# Designing a nanobody against MJ0553

The target is the acylphosphatase-like domain of protein MJ0553 from *Methanocaldococcus jannaschii*.

Target sequence: TYELIIYGRVQHVGFRDRIEHIGRGLGISGVVYNHKDGTVRILANFDDEEIKELFKKSIKALEKKDKLIKIEKIEEKELNAYIEFPEGISRLSSDDILE

Starting nanobody, numbered sequentially along the chain: QVQLVESGGGLVQPGGSLRLSCAASGFPSGEFSRTYMGWFRQAPGQGLEAVAAINPDGRIKYYADSVKGRFTISRDNSKNTLYLQMNSLRAEDTAVYYCAALKALLAILTLSALYWGQGTLVTVSS

In silico complex, binder last:
Amino acid sequence: TYELIIYGRVQHVGFRDRIEHIGRGLGISGVVYNHKDGTVRILANFDDEEIKELFKKSIKALEKKDKLIKIEKIEEKELNAYIEFPEGISRLSSDDILE
Amino acid sequence: QVQLVESGGGLVQPGGSLRLSCAASGFPSGEFSRTYMGWFRQAPGQGLEAVAAINPDGRIKYYADSVKGRFTISRDNSKNTLYLQMNSLRAEDTAVYYCAALKALLAILTLSALYWGQGTLVTVSS
Repeated sequence: TYELIIYGRVQHVGFRDRIEHIGRGLGISGVVYNHKDGTVRILANFDDEEIKELFKKSIKALEKKDKLIKIEKIEEKELNAYIEFPEGISRLSSDDILE
Repeated sequence: QVQLVESGGGLVQPGGSLRLSCAASGFPSGEFSRTYMGWFRQAPGQGLEAVAAINPDGRIKYYADSVKGRFTISRDNSKNTLYLQMNSLRAEDTAVYYCAALKALLAILTLSALYWGQGTLVTVSS
């Protein structure tokens, strides 16, 4: 399972909804949420490296489609953990605090 | 006062199975079903290790790599009960297993819990 950390103007600009759409189109299971540090975080499983890279590329392309979105950096971290998610990527509610 | 009481431990041969239960009491009405839960274990002479965790509705589950594919965490919110199904047990699974109430799913990775059970011993030996 991977954690993606997205820096920039990414909260309160409809970004999570767009990520949900992209992830469902690619068959990715996971969760997306706003972090208290201003980043958007994604926990997800990927079938292979190609799907992961396509997901990141598709997210980065949102900046060109929406002037409110600015992506300064996308970091990735492989967790030494396996997390099972329901099928499809979804928003994590504030009541489902991961940290 | 919240209490977590584990049961189902015992002696089992390698390759065998056990199902642990954790009965929760003392939660305010409806609060168990809004609580993240998990299992930790501690082998003799070893530090505490995360095993598995589960979100309130039971759909998001964490497993340590060492137990992935062999253990299944589940919950029954109508009975305020957490479960751990342990299959294909190995000698290295020998430990005291602790039920825990968690603040969040990934609190399992920081070995942090709101409430702890007393533990139940699982021994896997020929």

Every structure and binding outcome here is a computed prediction, not a measurement.

## Step 1: R59I and L106V

The starting binder has no reliable pose, so the partners of its Arg59 (CDR2) and Leu106 (CDR3) are unknown. What happens when they become isoleucine and valine?

The pair is predicted to weaken binding and is dropped. The pose remains uncertain, so contacts cannot explain why.

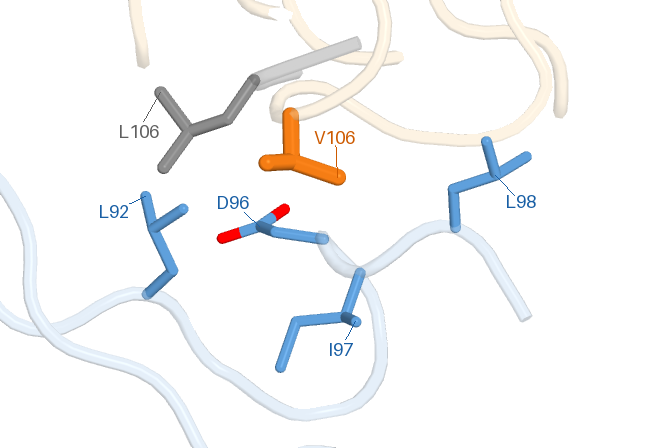
L106V is shown near target Leu92, Asp96, Ile97 and Leu98 (blue), with the old side chain (gray) overlaid on the new (orange). Throughout, dashed lines are the polar contacts of just the one model drawn; the discussion ignores those that don't recur across predictions.

## Step 2: K61N

Binder Lys61, in CDR2, also has no assignable partner. Does a shorter, neutral asparagine matter?

It is predicted to weaken binding slightly, so lysine stays. There is still no dependable pose to interpret.

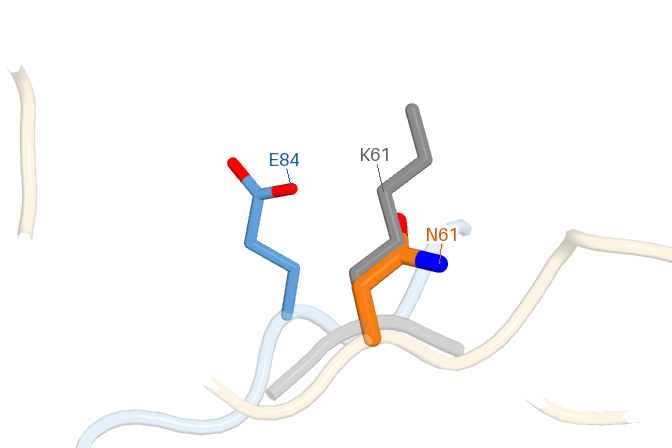
K61N is shown beside target Glu84.

## Step 3: L105V

What follows from trimming binder Leu105, a CDR3 residue with unknown contacts, to valine?

Predicted binding is essentially unchanged, and the docking stays unresolved. Leucine remains.

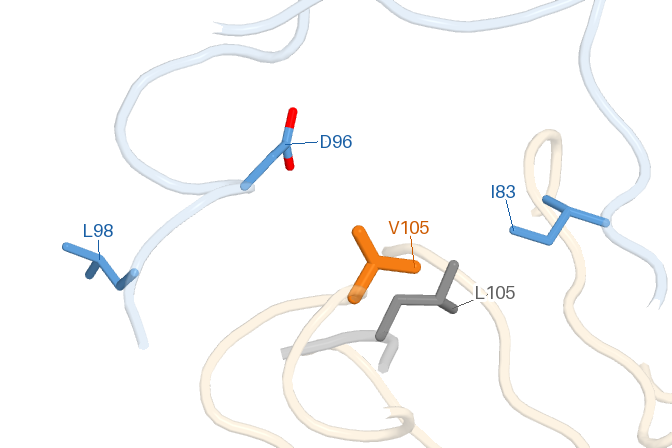
L105V is shown with target Ile83, Asp96 and Leu98.

## Step 4: A104Q and A107M

Binder Ala104 and Ala107 are small CDR3 residues without established partners. How do the longer glutamine and methionine fare?

They are predicted to weaken binding and are discarded. Without a settled pose, the cause is unclear.

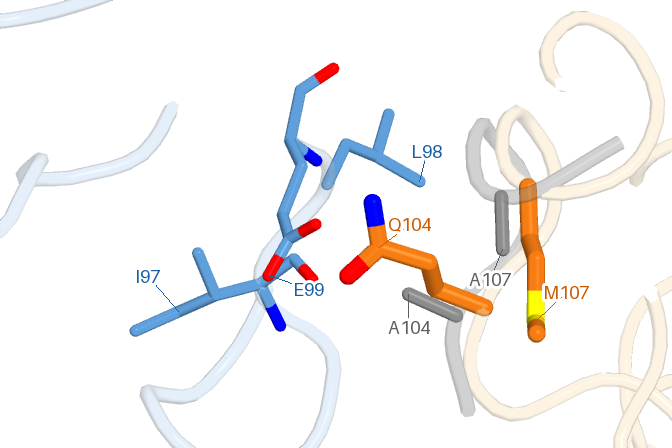
A104Q and A107M are shown with target Ile97, Leu98 and Glu99.

## Step 5: I60M

Binder Ile60, in CDR2, likewise has no known contacts. What does an unbranched methionine do there?

It is predicted to strengthen binding and enters the parent sequence, on which later changes are made. A confident pose appears, with binder Met60 against target Pro86. Its flexible, nonpolar chain may fit the proline ring more easily than isoleucine does.

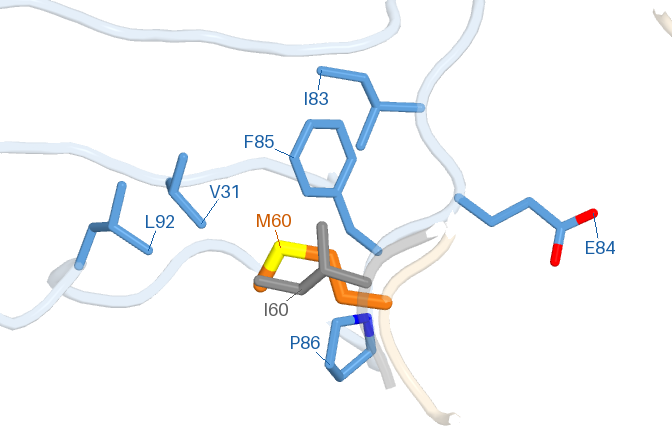
I60M is shown among target Val31, Ile83, Glu84, Phe85, Pro86 and Leu92.

## Step 6: Y36H

Binder Tyr36, in CDR1, lies against target Asp96 and hydrogen-bonds to it. What is the effect of histidine?

The change is predicted to weaken binding, and tyrosine stays. The pose becomes uncertain again, perhaps because the shorter histidine cannot reproduce both contacts.

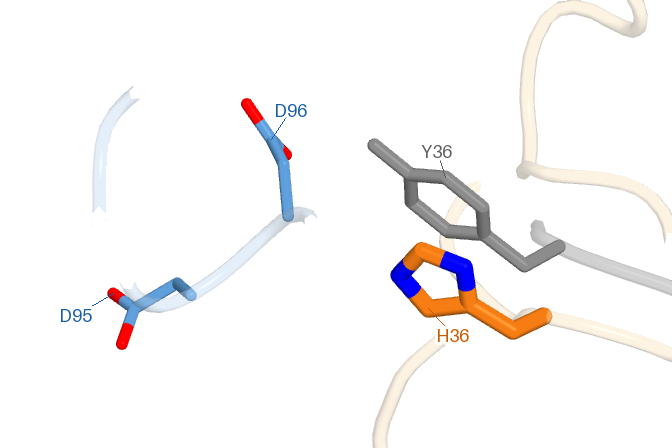
Y36H is shown with target Asp95 and Asp96.

## Step 7: K61H and L106Q

Binder Lys61 rests on target Glu84, their backbones hydrogen-bonded, while binder Leu106 touches target Leu43. What if they become histidine and glutamine?

Together they are predicted to weaken binding greatly, and neither is kept. No reliable pose survives. A polar amide may be costly against a hydrophobic surface, though the two effects cannot be separated.

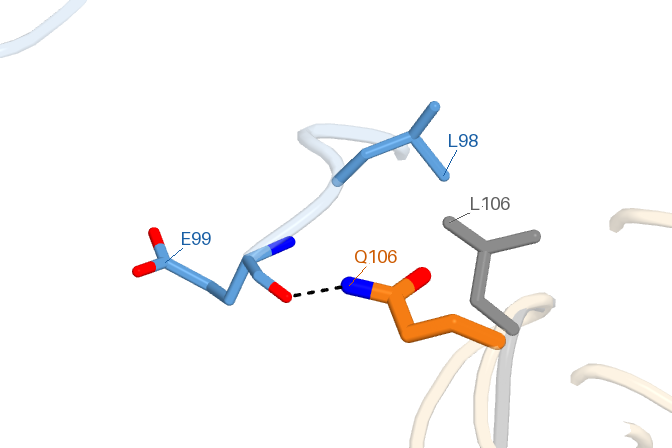
L106Q is shown near target Leu98 and Glu99, with the old binder overlaid on the new pose.

## Step 8: K103R

Binder Lys103, in CDR3, only grazes target Asp95 and Glu99. Does arginine, with the same charge, make a difference?

Predicted binding stays about level, and the parent sequence stands. Binder Arg103 meets target Leu98, and binder Ala104 and Leu106 reach target Ile97, but binder Met60 leaves target Pro86. The gains and the loss may cancel.

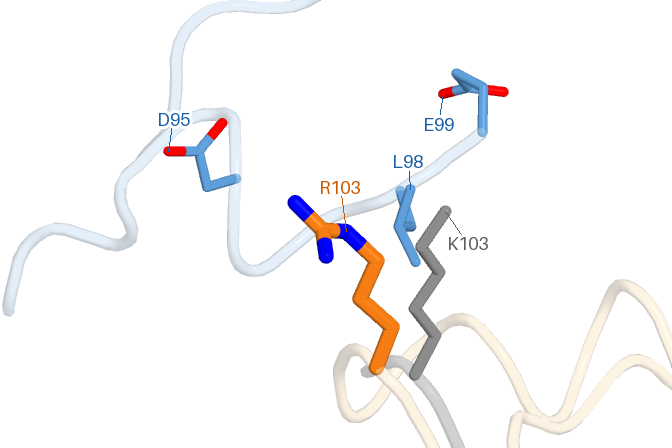
K103R is shown with target Asp95, Leu98 and Glu99.

## Step 9: Y36S and A104S

Binder Tyr36 and Ala104 both press against target Asp96, the tyrosine adding a hydrogen bond. How does serine at both positions fare?

The pair is predicted to weaken binding and is set aside. Binder Ser36 keeps the hydrogen bond without the packing, and binder Ser104 shifts to target Leu98. Binder Arg34 gains a salt bridge to target Asp95, but contacts with target Asn80, Glu84 and Pro86 are lost, which may outweigh the gains.

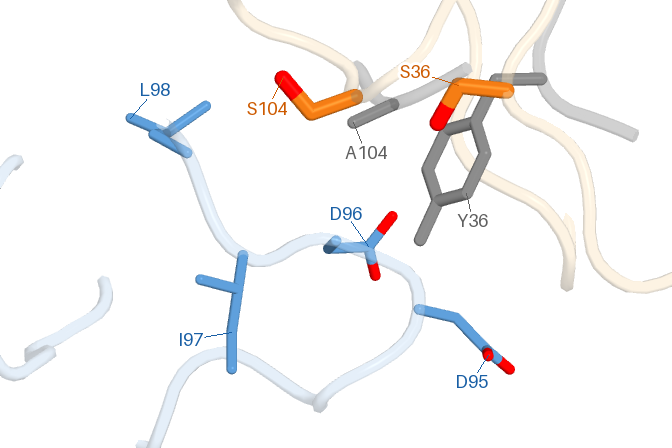
Y36S and A104S are shown with target Asp95, Asp96, Ile97 and Leu98.

## Step 10: K103R and L109M

Binder Lys103 brushes target Asp95 and Glu99, while binder Leu109, also in CDR3, has no lasting target contact. What comes of pairing arginine with methionine?

This combination is predicted to strengthen binding, and both changes join the parent sequence. Binder Arg103 now lies against the oppositely charged target Glu99. Since K103R alone makes little difference, binder Met109 seems to matter, yet it has no steady target contact to explain how.

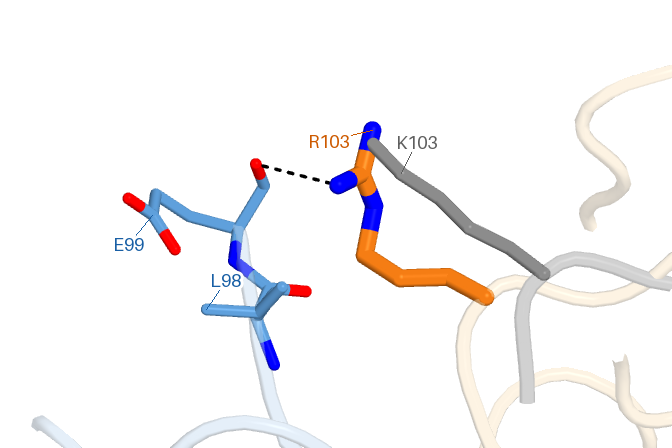
K103R is shown with target Leu98 and Glu99.

## Step 11: A104G and L105F

Binder Ala104 sits against target Asp96, and binder Leu105 scarcely reaches target Ile83. What happens with glycine and phenylalanine?

The pair is predicted to strengthen binding greatly and is carried forward. Binder Gly104 touches the target only lightly, while binder Phe105 settles against target Ile83. Binder Phe105 and Leu106 both form backbone hydrogen bonds with target Asp96, and the leucine gains target Leu92 and Ile97, although binder Met60 loses target Phe85.

Glycine may let the backbones approach while the aromatic ring fills a hydrophobic gap, but neither change is tested alone.

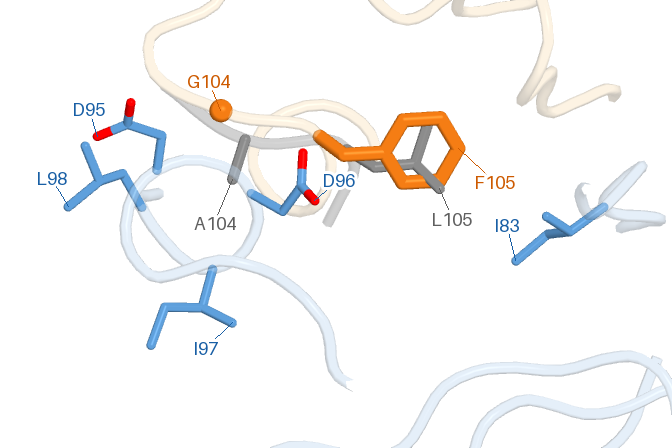
A104G and L105F are shown with target Ile83, Asp95, Asp96, Ile97 and Leu98.

## Step 12: T110S

Binder Thr110, in CDR3, leans on target Glu99. Does removing its methyl group matter?

Predicted binding hardly moves, so threonine stays. Binder Ser110 keeps the contact and adds a hydrogen bond to target Glu99, which may merely replace one with water.

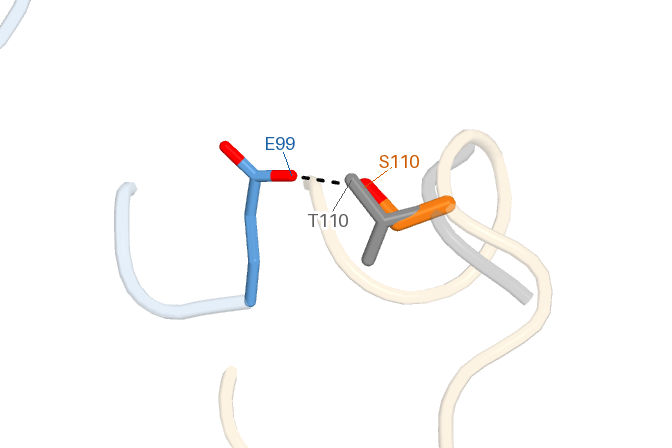
T110S is shown beside target Glu99.

## Step 13: R59H and T110Y

Binder Arg59 contacts target Pro86, and binder Thr110 contacts target Glu99. What do histidine and tyrosine bring?

They leave predicted binding much the same and are not adopted. Binder His59 only skims target Glu84 through Pro86. Binder Tyr110 and Ser112 hydrogen-bond to target Glu99, while binder Arg103 loses its packing there. Extra bonds to this glutamate seem to add little, or the losses offset them.

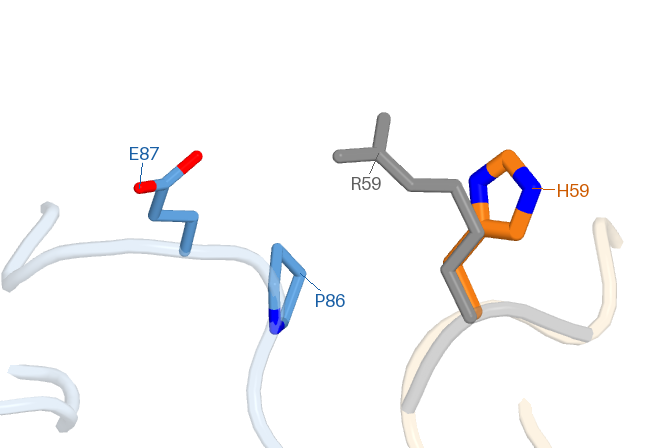
R59H is shown with target Pro86 and Glu87.

## Step 14: Y62V and G104L

Binder Tyr62, in CDR2, covers target Ala81 and Ile83, while binder Gly104 lightly touches target Asp95, Asp96 and Leu98. What if the first shrinks to valine and the second grows to leucine?

The changes are predicted to weaken binding sharply and are dropped. Binder Val62 retains only target Ile83, and binder Leu104 just grazes target Ile97 and Leu98. Binder Asp65 also loses its hydrogen bond to the backbone of target Ala81. The missing ring may loosen the hold on this strand, while leucine adds bulk with little contact.

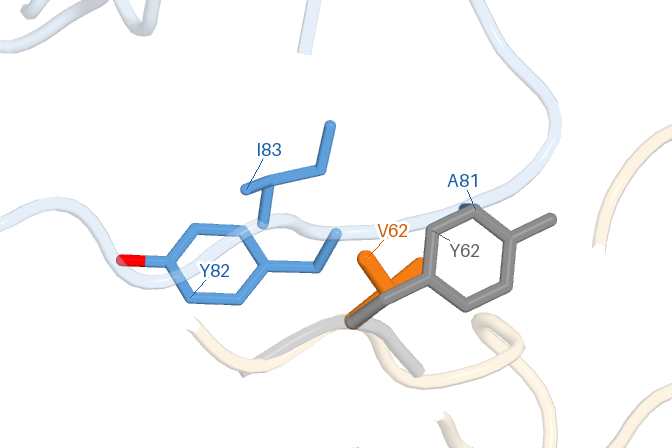
Y62V is shown with target Ala81, Tyr82 and Ile83.

## Step 15: F105Y

Binder Phe105 touches target Ile83 and bonds to the backbone of target Asp96. What does adding a hydroxyl do?

It is predicted to weaken binding, so phenylalanine stays. Binder Tyr105 keeps both contacts and reaches target Leu43. However, binder Leu106 loses target Leu92 and its backbone bond to target Asp96, and binder Met60 trades target Pro86 for other hydrophobic partners. Fitting a hydroxyl into nonpolar surroundings may displace the loop.

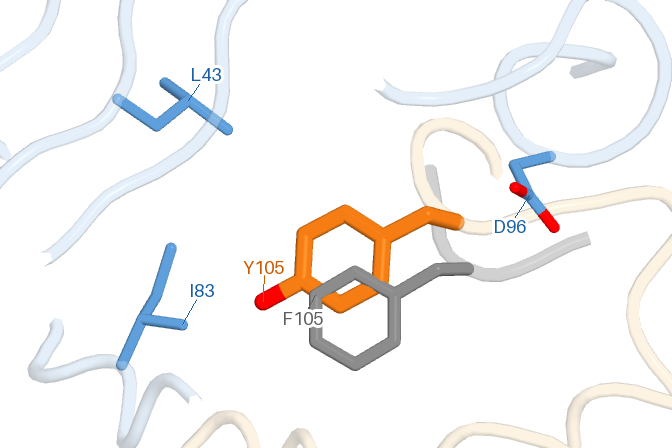
F105Y is shown with target Leu43, Ile83 and Asp96.

## Step 16: Y36R and Y62V

Binder Tyr36 touches and hydrogen-bonds to target Asp96, and binder Tyr62 spans target Ala81 and Ile83. How do arginine and valine compare?

They are predicted to weaken binding, leaving the parent sequence intact. Binder Arg36 forms a salt bridge with target Asp96 but rests against target Asp95 instead. Binder Val62 misses target Ala81, and binder Phe105 loses target Ile83. The charge pair apparently cannot repay the lost packing, though either change could be responsible.

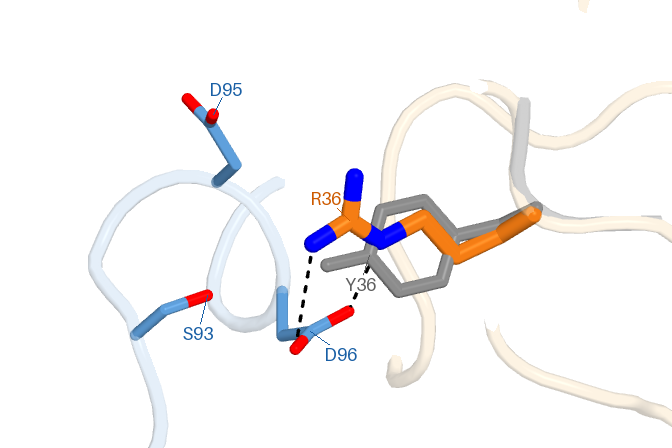
Y36R is shown with target Ser93, Asp95 and Asp96.

## The resulting design

The best design carries I60M, K103R, A104G, L105F and L109M, and is predicted to bind far more strongly than the start.

Final sequence: QVQLVESGGGLVQPGGSLRLSCAASGFPSGEFSRTYMGWFRQAPGQGLEAVAAINPDGRMKYYADSVKGRFTISRDNSKNTLYLQMNSLRAEDTAVYYCAALRGFLAIMTLSALYWGQGTLVTVSS

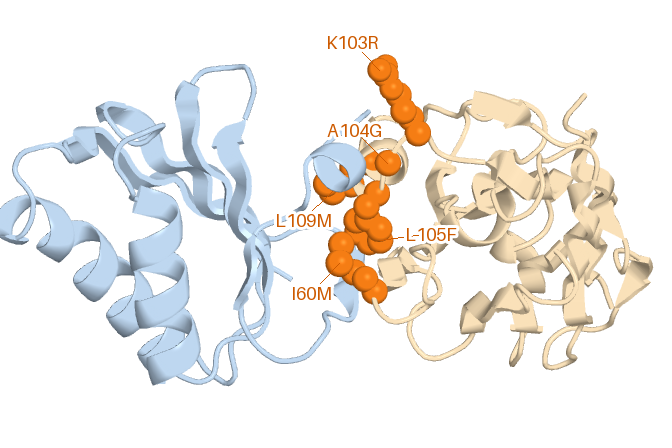
The final complex shows the target in pale blue and the binder in pale orange, with changed side chains as orange spheres.

## What this target wants from a binder

The predictions favor backbone pairing supported by hydrophobic packing along two stretches of the target. Along the first, binder Lys61, Tyr63 and Asp65 pair with the backbones of target Glu84, Tyr82 and Asn80. Beside them, the favored binder residues are a flexible methionine at 60, against target Pro86 and Leu92, and probably an aromatic ring at 62, over target Ala81 and Ile83.

Along the second, target Asp96 to Glu99, they favor binder Tyr36 for both packing and hydrogen bonding, and glycine at 104 together with phenylalanine at 105, followed by a hydrophobic leucine at 106. Binder Arg103 is favored alongside Met109, while position 110 appears tolerant.

The predictions argue against replacing binder Tyr36 or adding a hydroxyl at 105. Less certainly, because the evidence comes from paired changes, they disfavor valine at binder position 62, bulk at 104, and a smaller or polar residue at 106.